Engineer: One leucine on the target is ringed by binder side chains from two helices. What are we looking at?

Analyst: A helical patch on a hydrogenase maturation protease from Geoalkalibacter. Every structure and binding outcome here is a model's prediction, not a measurement.

Engineer: The target sequence is: MWLVIGYGNLLRADDGAGRRLAELLAQRLPAAAVRVLSVHQLTPELCLEIACASVDRVLFIDAAAGQQRPFLLHRLRSEGGEGRCGHQLSPEVLLMLCARLYGRTPRAWLLTLPSHATPFAEGLSPKTQRALSQALEHALALLHPAGDASSTATRNNRSHRKLLSRPCQHAQTSEEIPACDTDG

The starting 72-residue minibinder is: SDEERELREELKKEIAKLPPDERKEAQEALANAKNPDGFFKLAAFVLRVGGASDDLKRFLITMAYNAYVNDP

In silico complex, binder last:
Amino acid sequence: MWLVIGYGNLLRADDGAGRRLAELLAQRLPAAAVRVLSVHQLTPELCLEIACASVDRVLFIDAAAGQQRPFLLHRLRSEGGEGRCGHQLSPEVLLMLCARLYGRTPRAWLLTLPSHATPFAEGLSPKTQRALSQALEHALALLHPAGDASSTATRNNRSHRKLLSRPCQHAQTSEEIPACDTDG
Amino acid sequence: SDEERELREELKKEIAKLPPDERKEAQEALANAKNPDGFFKLAAFVLRVGGASDDLKRFLITMAYNAYVNDP
């Protein structure tokens, strides 16, 4: 199962873009296939969620200042062994905690969205909103359980023939906190 | 704080369940906050065995992270 962790400040415009994308993914994907967390910031106890036995892949979603591309996707590695990966809590440090404390090493990626404006406001700048729409299309294909097989349907490479990805507007949201490793 | 004190008492109970060699190492790690590798070993053992409360699990993860951050 995928675990998606979107983080950032929703009250600071584009700084909340990672959370906005994560929340859209929760609405569009079945909860049985993808667990989504939308948090203000990374915390050490997220290690409990990452270490859950049903989680074999993790997607972190954040906003990056100065990024020009609509999104970037990076494969992450645990910081095990080196010890010089910086002392701020990052996805890599969180993966290191999971490895050292639980012996769990799920595959992990970071998707970054551009951050163009961060005034004290809700909502994204128009430029970041457009980037989010492109990132959403890509992330849906990545996270969909049958995406590998279903992408071969009779699609012509001519872009004008392509019905833009407007799936059913029916929202499918799950914010359950699975009791993966807790019995309390 | 009172909550931290209670969590440390629960931790002592979990340590008492360890084999003698591991118990001694764990007691030294708990008594000496300057040993970050010891805290990681203690936390890993307690977290992987199971049976700890959710609050103790969160406490141990946070302690291990803080030990990592403060390691020179």
């Amino acid at each position: 199962m995928w675990l998606v962790i979107g983080y950032g400040n929703l009250l600071r415009a584009d700084d909340g873009a990672g959370r906005r994308l994560a929340e859209l993914l929760a609405q569009r994907l079945p909860a049985a296939a993808v667990r989504v967390l939308s948090v203000h910031q990374l915390t050490p106890e997220l290690c409990l969620e990452i270490a859950c036995a049903s989680v074999d892949r993790v997607l972190f979603i954040d906003a990056a200042a100065g990024q020009q591309r609509p999104f970037l996707l990076h494969r992450l590695r645990s910081e095990g062994g080196e010890g010089r990966c910086g002392h701020q809590l990052s996805p890599e440090v969180l993966l290191m905690l999971c490895a050292r404390l639980y012996g769990r090493t799920p595959r992990a990626w970071l998707l970054t969205l551009p951050s163009h404006a961060t005034p004290f406001a809700e909502g994204l700048s128009p430029k970041t909103q457009r980037a989010l729409s492109q990132a959403l299309e890509h992330a849906l294909a990545l996270l969909h359980p049958a995406g590998d097989a279903s992408s071969t349907a009779t699609r012509n490479n001519r872009s004008h023939r392509k019905l833009l990805s407007r799936p059913c507007q029916h929202a499918q949201t799950s914010e359950e906190i699975p009791a993966c490793d807790t019995d309390g | 704080s009172d909550e931290e004190r209670e969590l440390r008492e629960e931790l002592k109970k979990e340590i008492a369940k360890l084999p003698p060699d591991e118990r001694k190492e764990a007691q030294e790690a708990l008594a000496n906050a300057k040993n970050p590798d010891g805290f990681f070993k203690l936390a890993a053992f307690v977290l992987r065995v199971g049976g700890a409360s959710d609050d103790l699990k969160r406490f141990l993860i946070t302690m291990a992270y803080n030990a990592y951050v403060n390691d020179p």

Where do they meet?

Analyst: That leucine is the target's Leu101. Binder helix 3 covers the stretch from Met96 to Tyr102, while helix 4 also reaches Pro44 through Leu48.

Engineer: Binder Arg58, in helix 4, rests against target Glu45. What is the expected outcome of Arg58Lys?

Analyst: Probably diminished binding. Lysine keeps the positive charge and the Glu45 contact, so the contacts don't explain it.

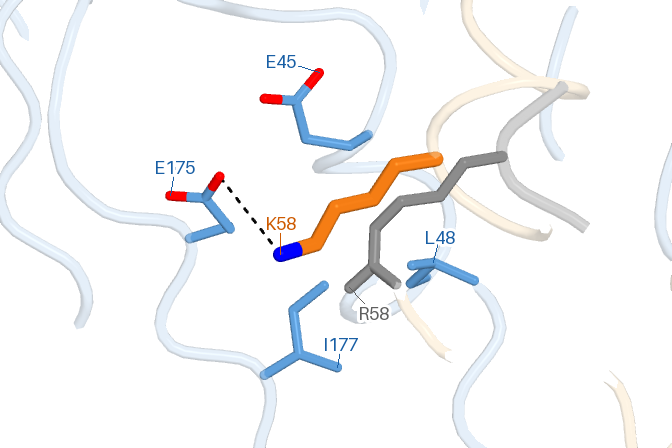
Arg58Lys near target Glu45 and Leu48, with the old side chain gray, the new one orange and target residues blue. Only one of the repeated predictions is pictured each time, with dashes for its possible hydrogen bonds; some don't hold up in repeat predictions, and the text doesn't count them.

Engineer: Binder Val49, in helix 3, has no steady target contact. Would Val49Ala improve our hit?

Analyst: Yes, a predicted improvement, and it becomes the running best. Ala49 makes no contact either, but binder Tyr68 now meets target Arg84. The smaller side chain may let the helices settle differently.

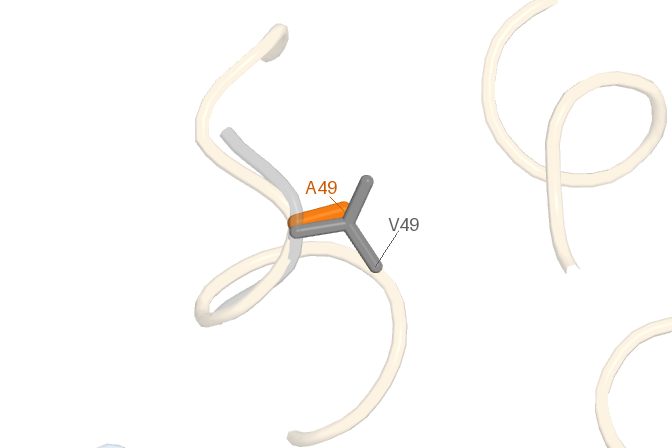
Val49Ala, with no target residue close enough to draw.

Engineer: Binder Asp21 lies in helix 2, off the interface. True or false: with Asp21Ser, binding falls below the running best.

Analyst: False; it is predicted to bind just as well. Ser21 stays clear of the target, and although binder Thr62 gains a hydrogen bond to Glu45, we keep the running best.

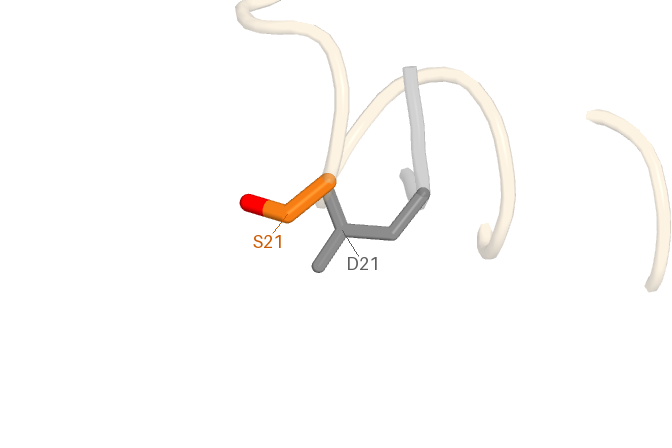
Asp21Ser, with no target residue in range.

Engineer: Binder Ala43 grazes Leu101, Ala44 packs against it, and Ile61 contacts Pro44, Leu48 and Leu101. What should we expect from Ala43Leu/Ala44Gln/Ile61Val?

Analyst: Probably greatly diminished binding. Leu43 still only grazes, Gln44 hydrogen-bonds to the Arg100 backbone, and Val61 adds Glu45. But binder Asp37 loses its salt bridge to Arg100, and binder Phe40 loses Leu97. Added bulk may displace helix 3, though no mutation is isolated.

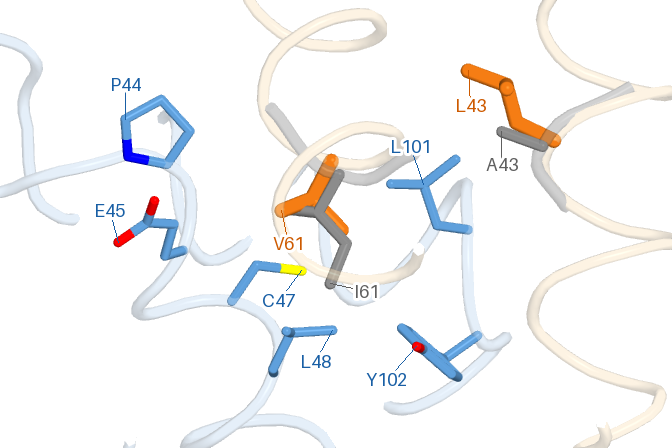
Ile61Val and Ala43Leu beside target Pro44, Glu45, Leu48 and Leu101.

Engineer: Binder Tyr65, in helix 4, lies against Pro44, Leu89, Val93 and Leu97. Would the Tyr65Leu variant be a step up?

Analyst: No, a predicted setback. Leucine retains the other partners but misses Val93, suggesting that this hydrophobic patch needs the ring's reach.

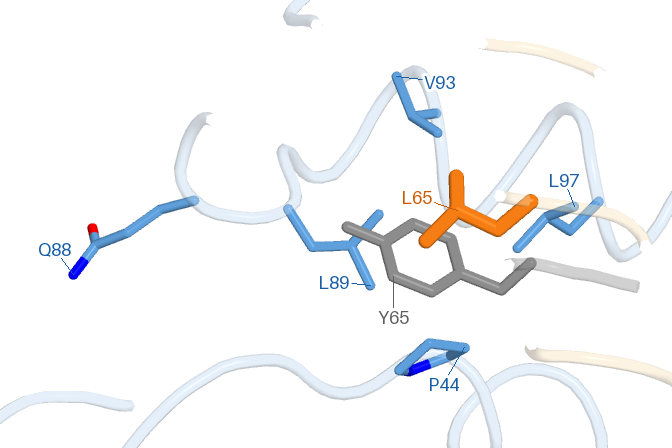
Tyr65Leu among target Pro44, Leu89, Val93 and Leu97.

Engineer: Binder Asp37 pairs with Arg100, Ala43 brushes Leu101, and terminal Pro72 has no steady partner. True or false: Asp37Gln/Ala43Tyr/Pro72Asp weakens binding.

Analyst: True, it is predicted to bind far less well. Neutral Gln37 loses Arg100, Tyr43 and Asp72 add nothing, and Tyr68 leaves Arg84. The missing salt bridge is a plausible cause, but the mutations come together.

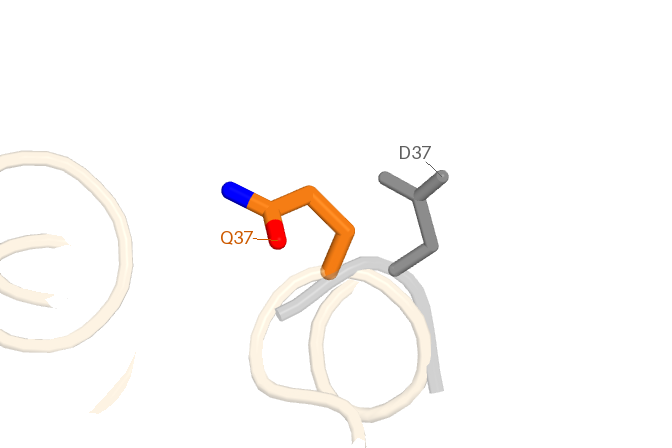
Asp37Gln, with the old binder laid onto the new pose and no target residue in range.

Engineer: Binder Arg58 still touches Glu45. What is expected of Arg58Lys now that Ala49 is present?

Analyst: Probably unchanged binding, so Arg58 stays. Lysine again holds Glu45, and its earlier cost evidently doesn't carry over to this background.

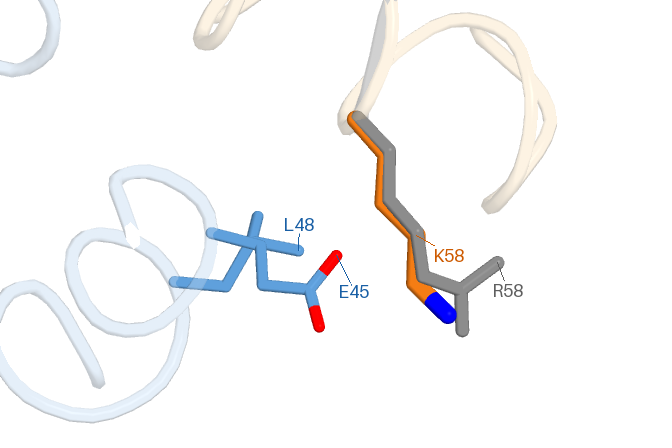
Arg58Lys near target Glu45 and Leu48, with the old binder laid onto the new pose.

Engineer: Binder Leu47 contacts Leu101 and Tyr102; Ile61 contacts Pro44, Leu48 and Leu101; Tyr68 contacts Arg84, Val93 and Met96. Would Leu47Met/Ile61Lys/Tyr68Gln improve our hit?

Analyst: No, a large predicted setback. The binder can't be placed reliably, so new contacts are unknown. Polar side chains at 61 and 68 likely suit these hydrophobic surfaces poorly.

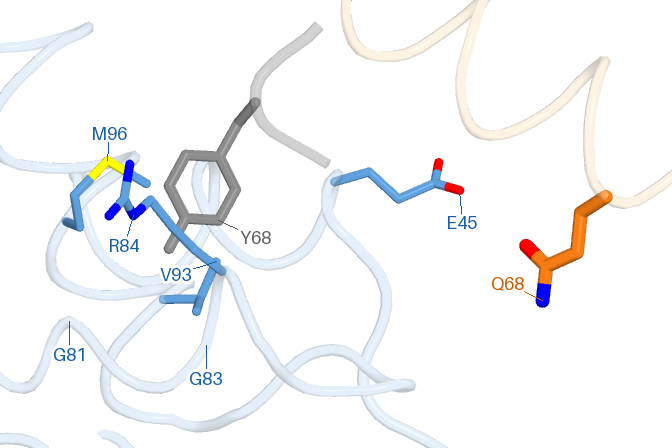
Tyr68Gln laid onto the earlier pose, near target Arg84, Val93 and Met96.

Engineer: Binder Pro36, in helix 3, and Pro72 lack steady contacts, while Arg58 meets Glu45. True or false: Pro36Val/Arg58Lys/Pro72Gln binds less well than the running best.

Analyst: False; it is predicted to bind better, and all three mutations carry forward. Val36 stays off the target, Lys58 keeps Glu45, Gln72 skims Gly81, and Tyr68 releases Arg84. Since Arg58Lys alone brings no gain, replacing one or both prolines may help, perhaps by relaxing the backbone.

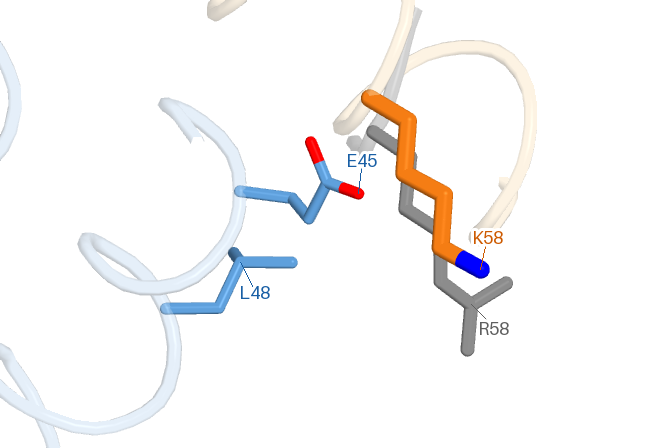
Arg58Lys beside target Glu45 and Leu48.

Engineer: Binder Val46, in helix 3, has no lasting target contact. What is the outlook for Val46Gly?

Analyst: Probably greatly diminished binding. Gly46 is also off the interface. Glycine favors helices poorly and removes side-chain packing, so it may loosen the helix that faces Leu101.

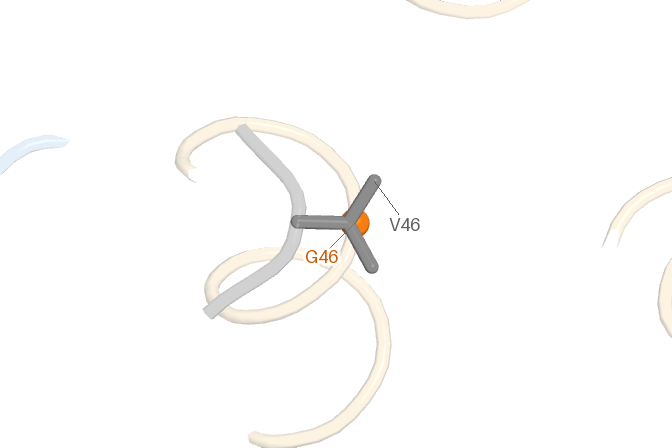
Val46Gly, with no target residue nearby.

Engineer: Binder Asp37 pairs with Arg100, Ile61 touches Pro44, Cys47, Leu48 and Leu101, and Ala64 sits against Leu101. Is Asp37Asn/Ile61Leu/Ala64Phe an upgrade?

Analyst: No, a large predicted setback. Asn37 loses Arg100 and Leu61 loses Leu101. Phe64 adds Leu97, but Phe40 gives that up, and Tyr68 loses Val93. The new ring may crowd its neighbors, though its share of the loss is unclear.

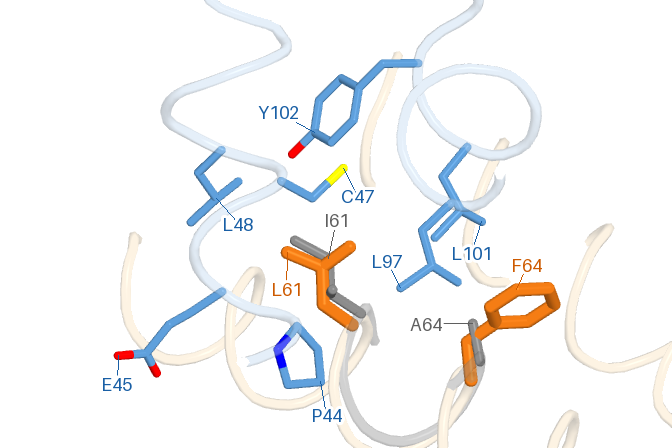
Ile61Leu and Ala64Phe near target Pro44, Leu48, Leu97 and Leu101.

Engineer: Binder Arg48 hydrogen-bonds to the backbone of Arg100 and Leu101 and leans on Tyr102. Ile61 has the same partners as before, while Tyr68 covers Val93 and Met96 and hydrogen-bonds to the Gly81 backbone. True or false: Arg48Ile/Ile61Thr/Tyr68Arg weakens binding.

Analyst: True, predicted binding falls sharply, with no dependable placement. Isoleucine's side chain can't make arginine's hydrogen bonds, and the other mutations put polar groups against hydrophobic surfaces. Any could contribute.

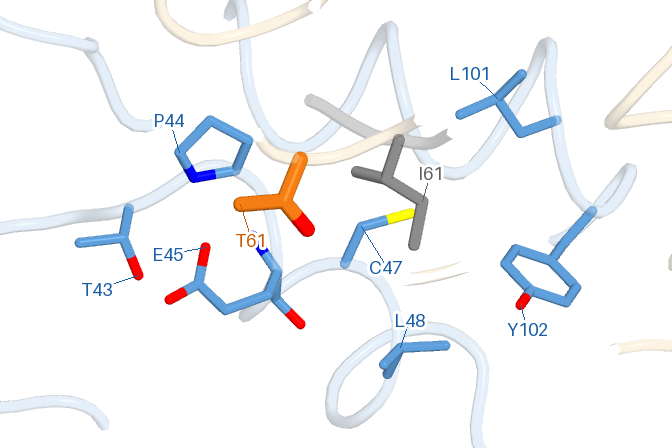
Ile61Thr laid onto the earlier pose, near target Pro44, Cys47, Leu48 and Leu101.

Engineer: Binder Asp71 ends helix 4 without a steady partner. What do we expect from Asp71Ser?

Analyst: Probably unchanged binding, and Asp71 stays. Serine finds no partner either, so this charge seems dispensable.

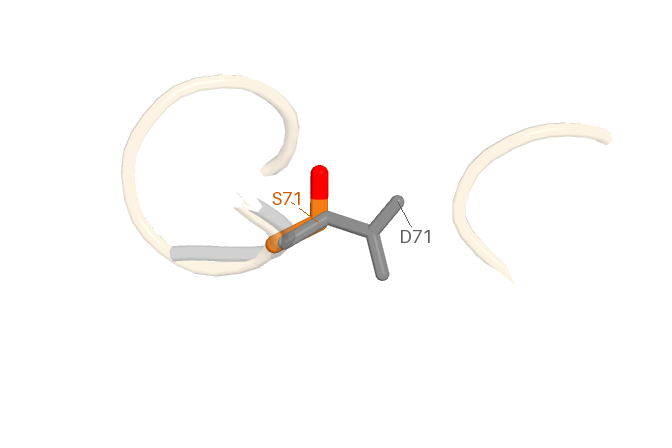
Asp71Ser, with no target residue in range.

Engineer: Binder Ala43 only brushes Leu101. Would Ala43Met beat the running best?

Analyst: No, a predicted setback. Methionine gets no better purchase, just like leucine and tyrosine earlier. Bulk here may disturb the binder's packing without adding interface.

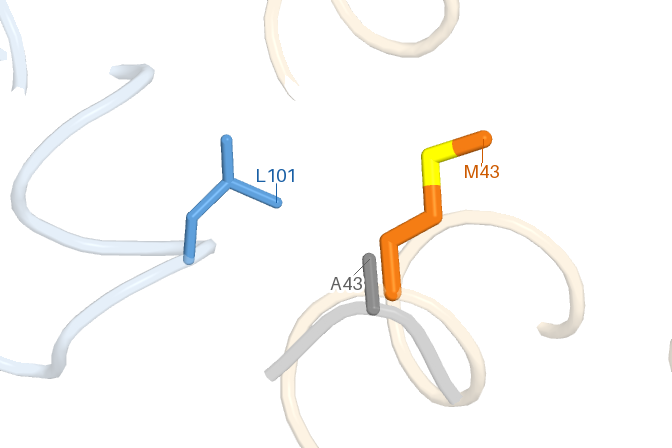
Ala43Met beside target Leu101.

Engineer: Binder Ile61 sits among Pro44, Cys47, Leu48 and Leu101. True or false: Ile61Lys alone weakens binding.

Analyst: True, it is predicted to bind far less well, and the complex becomes uncertain. Burying a charge in this hydrophobic pocket is likely costly, and could by itself account for the earlier variant containing Lys61.

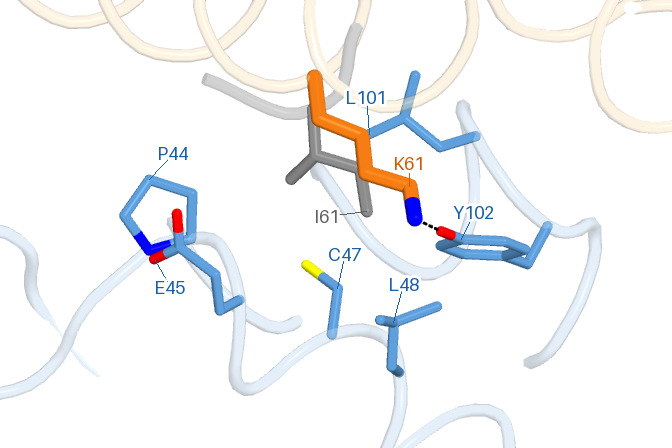
Ile61Lys with target Pro44, Cys47, Leu48 and Leu101.

Engineer: Binder Phe40 covers Met96, Leu97, Arg100 and Leu101, Ala44 meets Leu101, and Arg48 holds the neighboring backbone and Tyr102. What is expected of Phe40Tyr/Ala44Asp/Arg48Asp?

Analyst: Probably greatly diminished binding. Tyr40 keeps only Arg100 and Leu101, and both aspartates lose contact, although Ile61 gains Tyr102. Carboxylates likely suit neither a leucine surface nor the carbonyls at a helix end, but their effects aren't separated from Tyr40's.

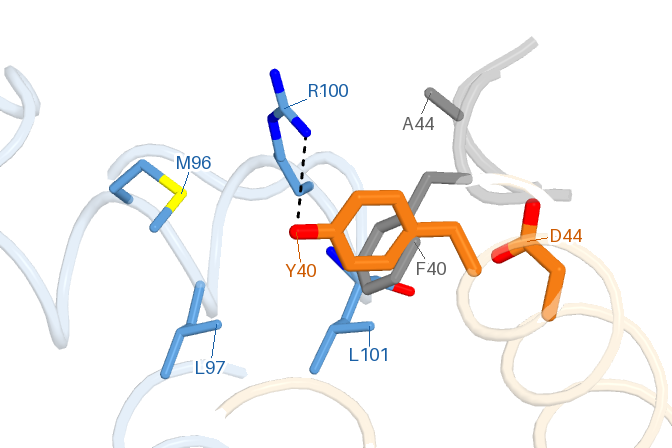
Phe40Tyr and Ala44Asp near target Met96, Leu97, Arg100 and Leu101.

Engineer: Binder Phe45, in helix 3, has no steady target contact. Would Phe45Tyr improve our hit?

Analyst: No, it's predicted to be a lateral change, so Phe45 remains. Tyrosine also stays off the target, and its hydroxyl appears tolerated.

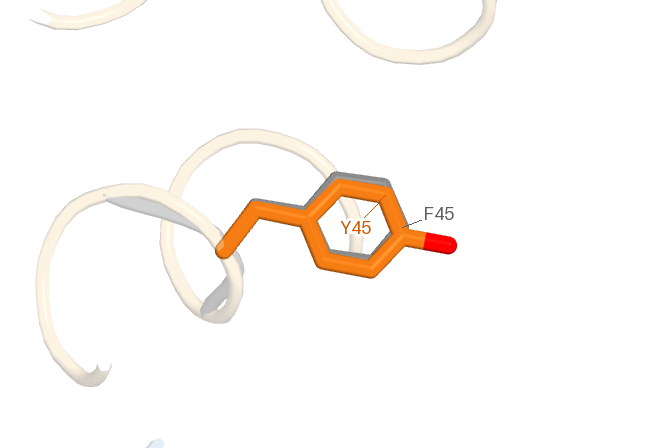
Phe45Tyr, with the old binder laid onto the new pose and no target residue in range.

Engineer: Binder Asp37 pairs with Arg100, Arg48 engages the Arg100 and Leu101 backbone plus Tyr102, and Lys58 touches Glu45. True or false: Asp37Glu/Arg48Ile/Lys58Ile weakens binding.

Analyst: True, predicted binding drops steeply, and no trustworthy arrangement emerges. Glutamate keeps the charge but changes the reach, while the isoleucines remove hydrogen-bond donors and positive charge. Each is a possible cause.

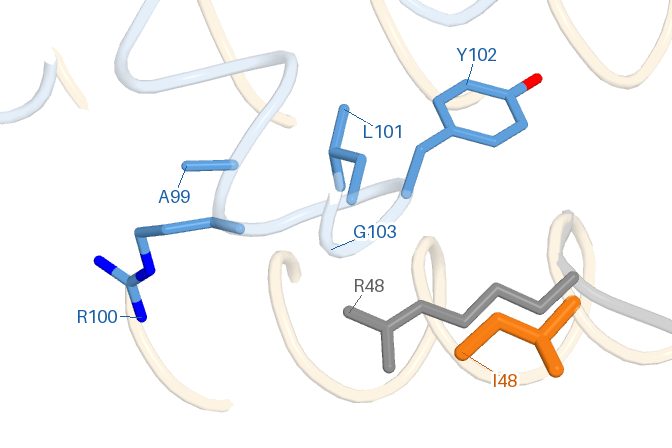
Arg48Ile laid onto the earlier pose, near target Arg100, Leu101 and Tyr102.

Engineer: Which design comes out best overall?

Analyst: The one carrying Pro36Val/Val49Ala/Arg58Lys/Pro72Gln, with a confident modelled interface and far better predicted binding than the start: SDEERELREELKKEIAKLPPDERKEAQEALANAKNVDGFFKLAAFVLRAGGASDDLKKFLITMAYNAYVNDQ

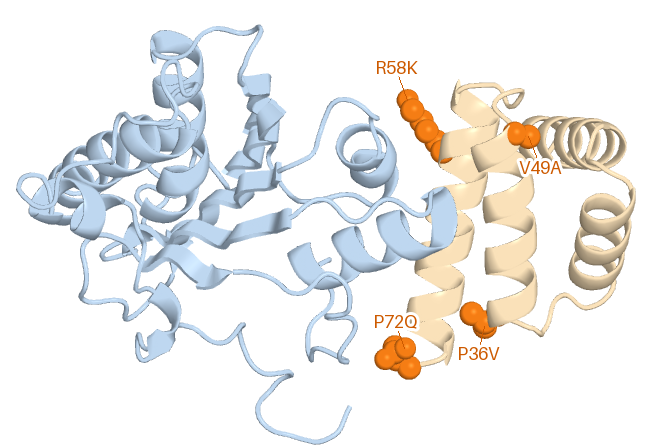
The final complex, with the target pale blue, the binder pale orange and the changed side chains as orange spheres.

Engineer: What does this target want from a binder?

Analyst: The predictions favor a hydrophobic ring around target Leu101: binder Phe40, Leu47 and Ile61, with small Ala44 and Ala64 between them. Tyr65 and Tyr68 extend aromatic cover over Val93 and its neighbors. At the rim, they favor Asp37 against Arg100, Arg48 donating hydrogen bonds to the target backbone, and arginine or lysine at 58 near Glu45, with Lys57 resting on Leu48. Support is most direct for positions 61 and 65, since most others change only in combination, and 57 is untested.

The predicted gains come with changes outside that core: alanine at 49, and proline replacements at 36 and 72 alongside Lys58. The predictions disfavor lysine at 61, leucine in place of Tyr65, bulk at 43, glycine at 46, and combinations that strip the Asp37 or Arg48 interactions.